# Designing a minibinder against the twitching motility protein PilT

Target, bacterial PilT: MAPPAVIDTNVLIAGLLARDPQSPPVRIVDGMLARNFRYLLSLPLLVEYRSVLLRARIRQLHGLGDAEIDGLLEALVANALLQEPIPTLDEDPPDPGDRHLWLLLGARPGALLVTGDTALLRNPPSFASVVSPATFIGLTSNLTP

Starting minibinder: MKVKYMFIVIIRFLKSGDERNKVKIYIAESEEEVMKMAKKYFPDDFKNKDGIEVEIKAQQIEENQ

Predicted structure:
């Protein structure tokens, strides 16, 4: 019965880089890979995931090669609800670079955004909830083995 | 300068069963190139399986200004 989630790129990155297996971002990424909850992906979001994972500074931190990055993304797509974003929206997020997230949220009523970005947490759109990784983990009782 | 795309090839099973969708990502310049690579990678799925649907989605990945 949980609504589908949109997992912001910063949560994916934090989940891949964090050393603590109990941190909320790690538990979220593990849950995506285990299909513990429903999540949406759009093509723009997937491209952003890939672009950020390929940045030199980020590569230095995770150490994954191109094939390993693409394999991860393939697993995430296989478990995702692929969703076409809506074409336009009257509201803008604080950062224009995040507009694609709001277009995705607008395409599926009841979806929520999971993000570590405090600007988005403080300034949600009128039509969707925005929650922290810790809050999201509290909402989903079956994420931990 | 050649324009590159991220292609997602998705094989969906249209009948019941517990098989998950199969997904492969390619960085390529055309859908024709991608279909050639996908048929090599998933030969059994492309040969004789009834009840599948192949979906290809593409997103340009060259820097936009």
């Amino acid at each position: 019965m949980a609504p589908p989630a949109v997992i912001d790129t910063n949560v994916l990155i934090a989940g891949l880089l964090a050393r603590d297996p109990q941190s909320p971002p790690v538990r979220i990424v593990d849950g995506m890979l285990a299909r513990n909850f429903r999540y949406l992906l759009s093509l723009p979001l997937l491209v952003e995931y890939r672009s950020v994972l390929l940045r030199a500074r980020i590569r230095q931190l995770h150490g994954l090669g191109d094939a390993e990055i693409d394999g991860l993304l393939e697993a995430l797509v296989a478990n995702a609800l692929l969703q076409e974003p809506i074409p336009t929206l009257d509201e803008d997020p604080p950062d224009p670079g995040d507009r694609h997230l709001w277009l995705l949220l607008g395409a599926r009523p009841g979806a929520l955004l999971v993000t570590g970005d405090t600007a988005l947490l403080r300034n949600p759109p009128s039509f969707a909830s925005v929650v922290s990784p810790a809050t999201f983990i509290g909402l989903t009782s079956n994420l931990t083995p | 300068m050649k324009v590159k795309y991220m292609f997602i090839v998705i094989i969906r099973f249209l009948k019941s069963g517990d098989e998950r969708n199969k997904v492969k990502i390619y960085i390529a310049e055309s859908e024709e190139e991608v279909m050639k690579m996908a048929k090599k990678y998933f030969p059994d799925d492309f040969k004789n399986k009834d009840g599948i649907e192949v979906e290809i989605k593409a997103q340009q990945i060259e820097e936009n200004q």

All structures and effects on binding described here were computed, not measured, and may be mistaken.

## The binder's second strand and the loop before it

The first design combined R12V/R20E/I25V/I27V. Binder R12 had grazed target L82, while R20 lay against target R35 and hydrogen-bonded to N79. On the second strand, I25 met target L73 and E74, with a backbone hydrogen bond to the latter, and I27 rested on target R50. The design came out behind the start in the prediction and could not be placed reliably. Shortening both isoleucines may have loosened the strand's fit, but no single substitution could be blamed.

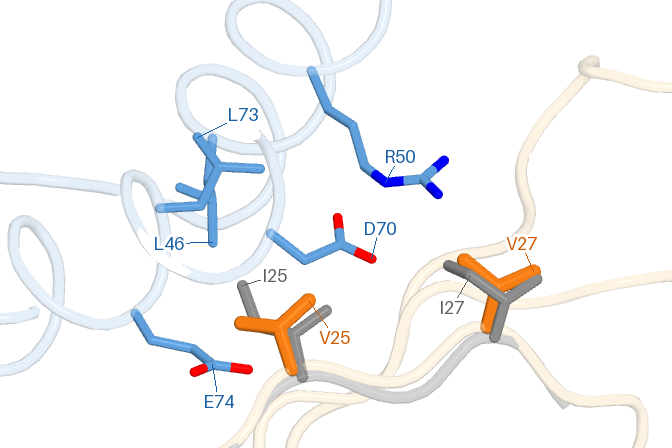
I25V and I27V near target L46, R50, L73 and E74, with old side chains in gray, new ones in orange and target residues in blue. Each close-up shows one of several predicted models, with close polar atoms joined by dashes; some don't hold up in repeat predictions, and the text doesn't count them.

R20Y replaced the loop arginine, which had hydrogen-bonded to target N79 but also put a positive charge beside target R35. The modelled interaction was about as strong as before. Tyrosine found no lasting partner, and the salt bridge from binder K57 to target E84 disappeared. Relief of the charge repulsion may have been offset by the lost contacts.

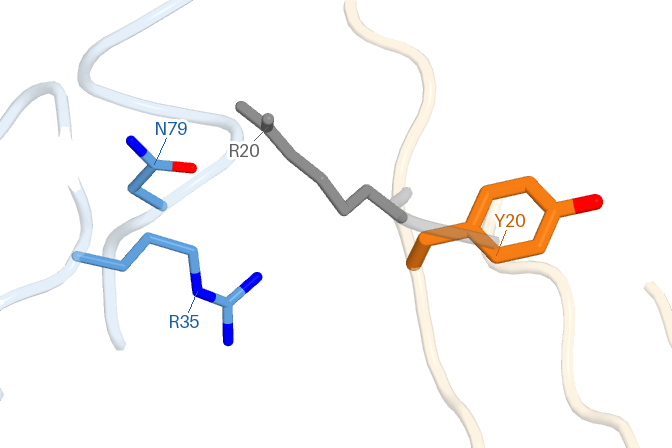
R20Y with target R35 and N79.

V23N put an amide in place of a second-strand valine that nestled against target E74, V77 and A78. The modelled interface deteriorated. Asparagine hydrogen-bonded to the backbone of target V77 and A80 and touched V77 and L82. Binder M6 and I8 picked up contacts, but I25 lost its backbone hydrogen bond to target E74. Satisfying the amide probably shifted the strand out of a better position.

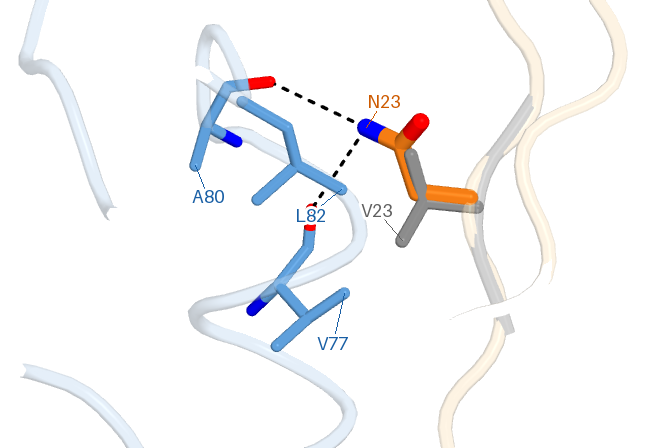
V23N with target V77, A80 and L82, the old binder overlaid on the new pose.

## The face around target L46 and the neighbouring loop contacts

M6K/I8F/I27P/K57S touched all three binder strands. M6 had covered target L46 and V47, I8 had met L43 and L46, and I27 had leaned on R50. Binder K57 had lain against target L82 and formed a salt bridge with E84. This design fell far behind in the prediction, with no trustworthy placement. A charge on a hydrophobic patch, a bulky ring, a proline that disrupts strand hydrogen bonding and a lost salt bridge were all plausible causes.

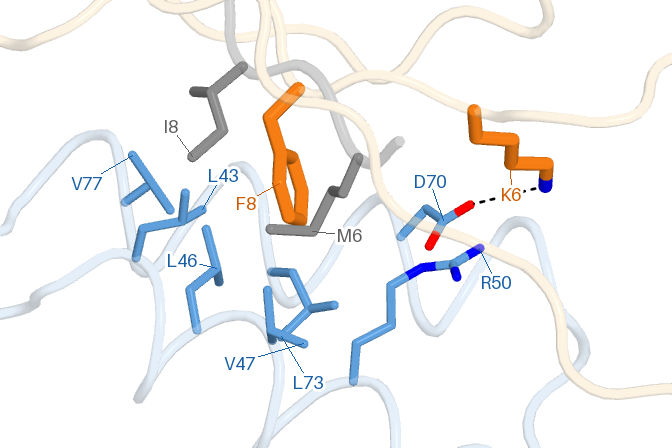
I8F and M6K among target residues including L43, L46, V47 and R50.

N21E added a negative charge at a binder loop position that only brushed target A78. The design came out level with the start in the prediction. Glutamate brushed A78 in the same way, which suggested that this side chain was too peripheral for the charge to matter.

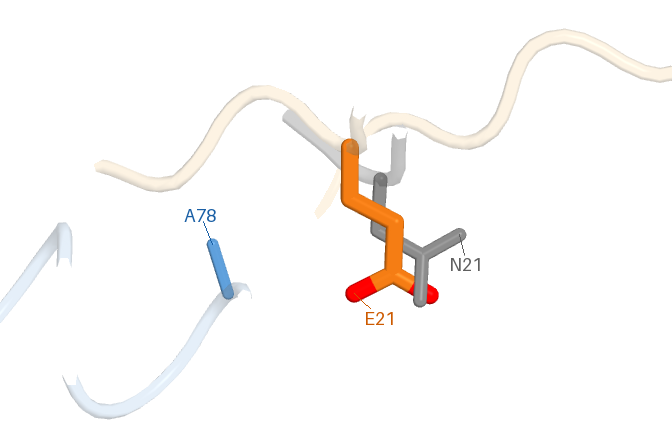
N21E beside target A78.

With R20L, the binder arginine next to target R35 and N79 became a leucine. The modelled interface neither improved nor deteriorated appreciably. Like tyrosine, leucine made no consistent contact with the target, so removing the positive charge was apparently not enough by itself.

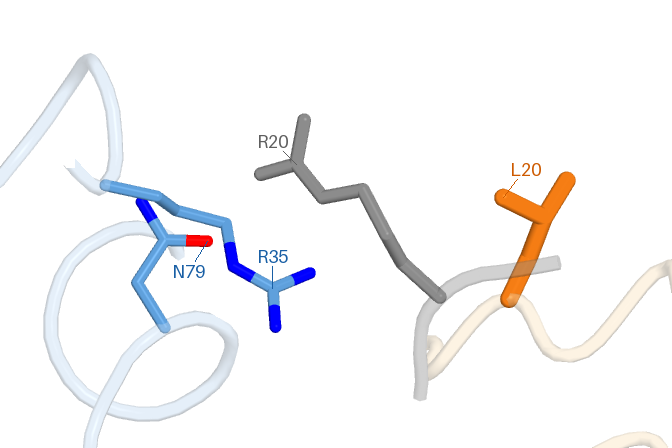
R20L with target R35 and N79.

The next design was M6L/I8K/I27S/K57L. Binder M6 and I8 had together covered target L43, L46 and V47, I27 had touched R50, and K57 had reached L82 and E84. The modelled interaction became much weaker, and the binder's position was uncertain. Lysine at position 8 would have brought a charge against the target's leucines, a likely cost, although the other substitutions could also have contributed.

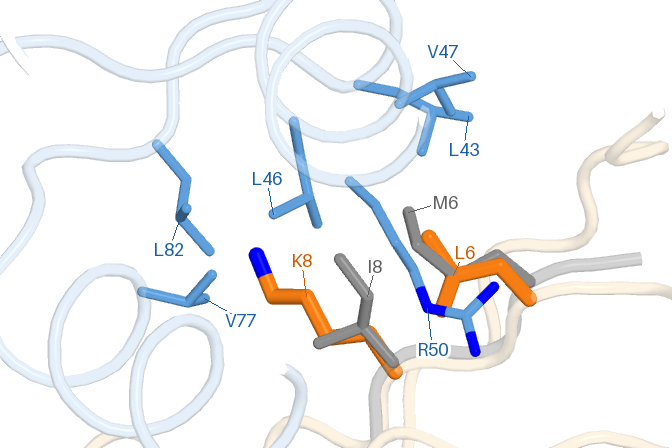
M6L and I8K near target L43, L46, V47 and V77.

M6E changed only the first-strand methionine that lay over target L46 and V47. The modelled interface deteriorated sharply, leaving no dependable pose. A carboxylate is costly to strip of water, and these aliphatic side chains could offer it nothing in return. Any attraction to nearby target R50 evidently did not compensate.

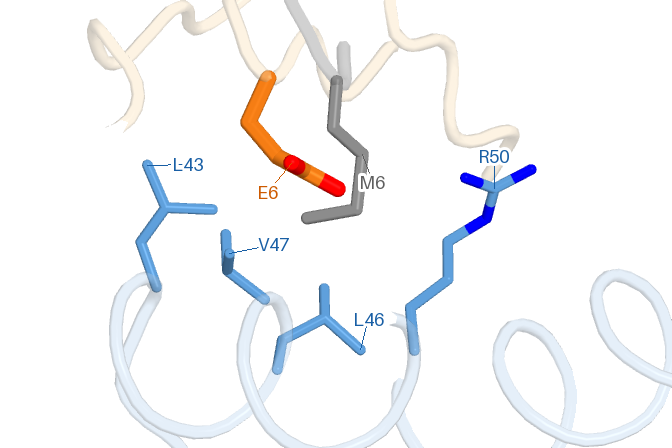
M6E with target L43, L46, V47 and R50.

I25N made a polar residue of the binder isoleucine that contacted target L73 and E74 and hydrogen-bonded to E74 through its backbone. The modelled interaction held about steady. Asparagine lay against target L46, E74 and V77 instead. Binder V23 lost touch with target E74 and A78, while M6 gained L43 and R50 and I8 gained L82. The interface seemed to have resettled, trading some contacts for others of similar worth.

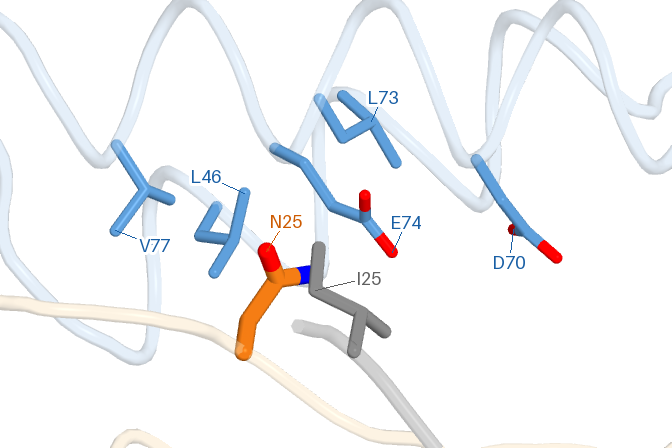
I25N among target L46, L73, E74 and V77.

I27N made the same exchange further along the strand, where the isoleucine rested on target R50. This design came out behind in the prediction, and the binder had no well-defined placement. Isoleucine can sit against the aliphatic part of an arginine and also favors strand conformations. Asparagine is poorer at both, which may explain the loss.

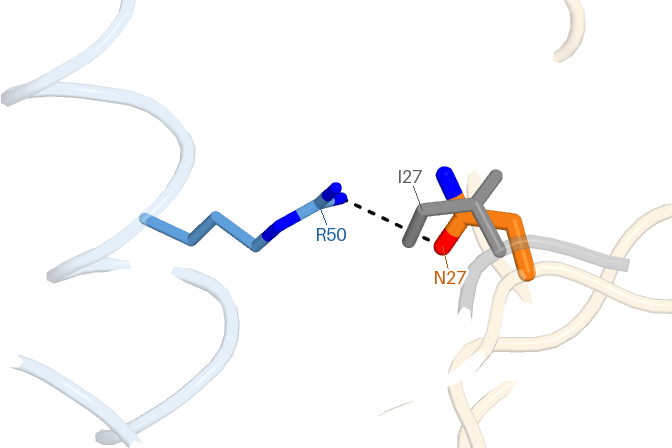
I27N beside target R50.

M6Q offered target L46 and V47 a neutral polar side chain in place of the binder's methionine. The modelled interaction got weaker. Glutamine did not stay in contact with the target, binder I8 moved from target L43 to V47, and binder I10 met L43 and L46. Together with the larger loss from M6E, this suggested that position 6 needed a nonpolar side chain, and that a negative charge was more harmful than polarity alone.

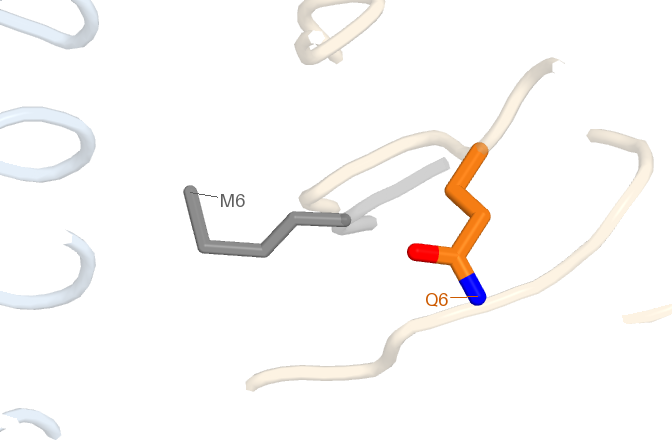
M6Q, with the old binder overlaid on the new pose and no target residue close enough to draw.

## The loop facing target R35 and the binder's helix

R20I again replaced the binder arginine that sat by target R35 and hydrogen-bonded to N79. The modelled interface improved, and this became the best design so far. Isoleucine settled against target A78. Tyrosine and leucine had also removed the charge, without a gain, so the benefit probably depended on shape: a side chain branched close to the backbone may have suited this spot and made a nonpolar contact that the others missed.

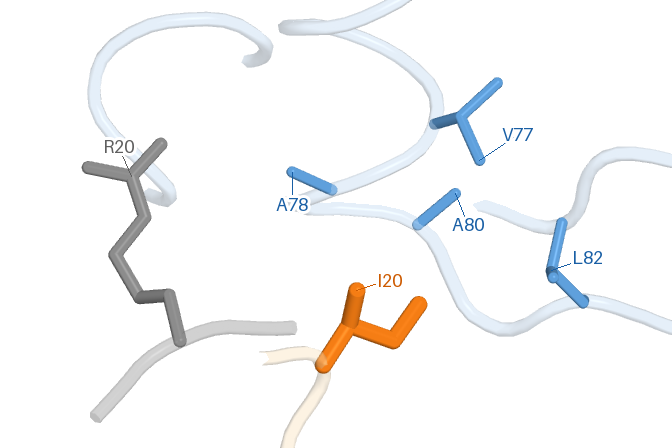
R20I with target V77, A78, A80 and L82, the old binder overlaid on the new pose.

M35E, added to the R20I design, altered a residue in the binder's helix that had no regular contact with the target. The prediction put the two designs about even. Glutamate also stayed clear of the target, consistent with a position outside the interface, and the substitution was not kept at this point.

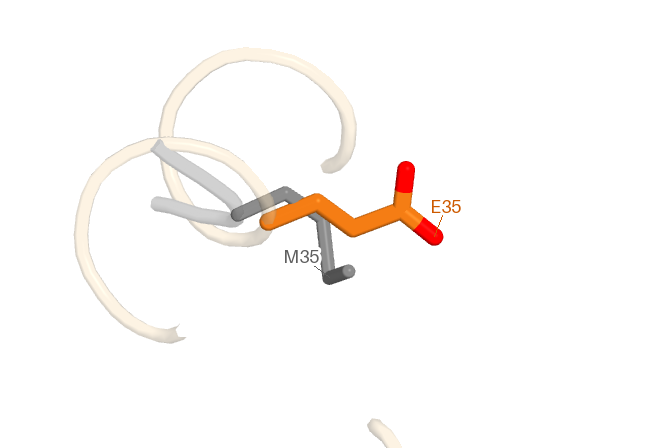
M35E, with no target residue close enough to draw.

## The binder's sheet and the residues around it

I10L/K24R/A58M/Q59R was also built on the R20I design. Binder I10 had contacted target L82, and K24 had formed a salt bridge with E74. On the third strand, A58 had grazed target L43, and Q59 had fitted against L43, P44 and V47. The design came out far behind in the prediction, without a credible pose. Larger side chains at positions 58 and 59, one of them charged, may have crowded the nonpolar start of the target helix, though their effects could not be separated from the rest.

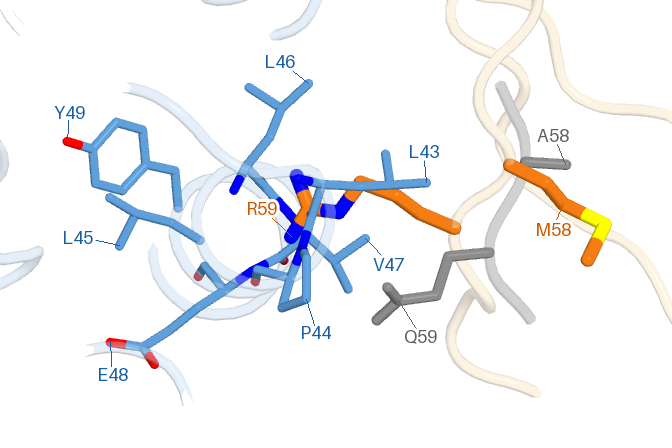
Q59R and A58M near target L43, P44, L46 and V47, the variant overlaid on the earlier design's pose.

In I8V/N21P/Y26F/M35E, only binder I8 had been a steady part of the interface, lying against target L43 and L46. N21, Y26 and M35 had no persistent target contacts in the R20I design. The modelled interaction got much stronger, and all four substitutions were carried into the best design so far. V8 only lightly touched target L43, L46 and V77, P21 skimmed A78, and F26 and E35 stayed off the target. Binder I20 gained a contact with target R35.

These modest changes did not explain so large a gain. Proline may have stiffened the loop, or the smaller valine may have let the sheet seat more comfortably. M35E had made little difference alone, and none of the other three was tried separately.

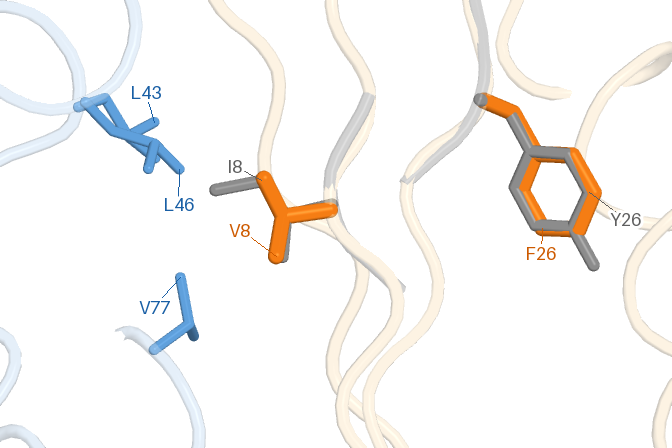
I8V and Y26F, with target L43, L46 and V77.

P43K replaced a proline in the binder's helical region that made no steady contact with the target. The design came out ahead in the prediction and became the best design so far. The lysine did not engage the target either, so contacts gave no explanation. An indirect effect on the binder's fold or overall charge was possible.

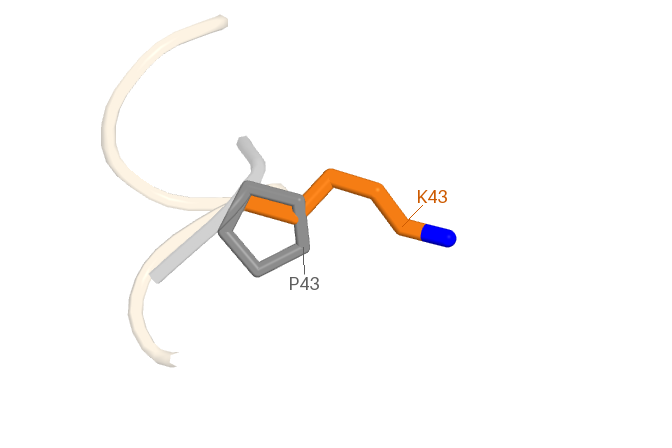
Binder substitution P43K, with no target residue close enough to draw.

M6K/I20D/K24Y/K57I was made on that design. Binder M6 had covered target L46 and V47, I20 had met R35 and A78, K24 had paired with E74, and K57 had lain along L43 and L82. The modelled interface deteriorated greatly, and no reliable arrangement emerged. Lysine at position 6 was a likely contributor, given the results with glutamate and glutamine, but the design also gave up the isoleucine at position 20 and the lysine of the salt bridge.

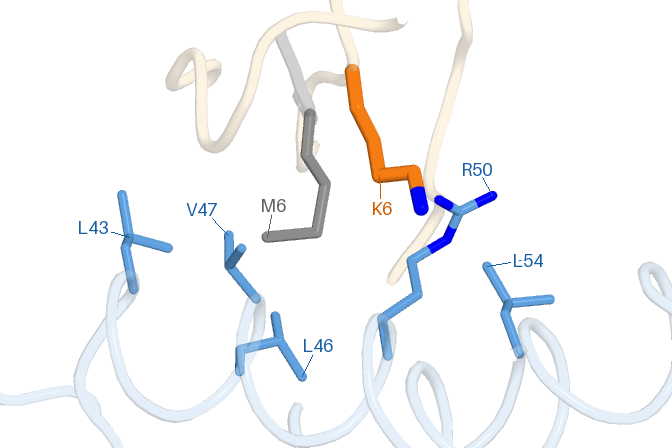
M6K near target L43, L46, V47 and R50, the variant overlaid on the earlier design's pose.

## The complete interface

The best design overall carried I8V/R20I/N21P/Y26F/M35E/P43K. It came out far ahead of the start in the prediction, and its interface was modelled with confidence.

Final minibinder: MKVKYMFVVIIRFLKSGDEIPKVKIFIAESEEEVEKMAKKYFKDDFKNKDGIEVEIKAQQIEENQ

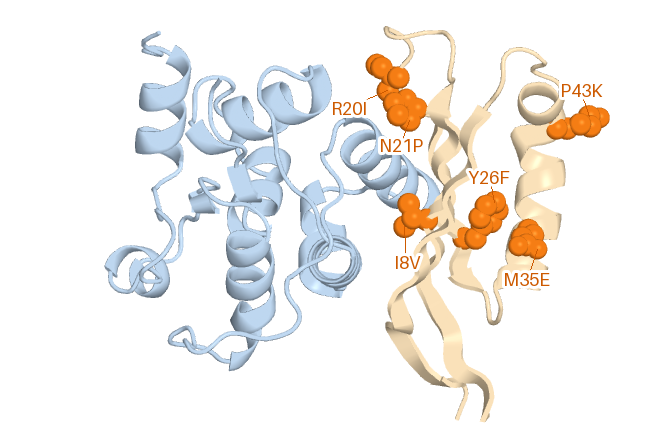
The final complex, with the target in pale blue, the binder in pale orange and side chains that differ from the start as orange spheres.

The predictions favored a largely nonpolar sheet laid across two target helices. On one, target L46 and V47 were covered by binder M6, and target R50 by binder I27. On the other, target E74, V77 and A78 cradled binder V23. Single polar substitutions at these three binder positions all weakened the modelled interaction, making them the clearest places to keep hydrophobic side chains. Position 25, beside target L73 and E74, was more forgiving and accepted asparagine. At position 20, by target R35 and A78, isoleucine was favored over arginine, leucine and tyrosine.

The remaining contacts were not tested individually. Binder K24 supplied a positive charge for target E74, I10 lay against target V77 and L82, and K57, Q59 and I61 together covered target L43, P44, V47 and L82. The best design also had a small nonpolar valine at position 8 and a proline at 21, both introduced as part of a group.

Above all, the predictions argued against polar groups at binder positions 6, 23 and 27, especially a negative charge facing target L46 and V47. Every design that changed several firmly contacting residues at once also fell behind, so the predictions favored preserving the central contacts while varying the loop and the residues around them.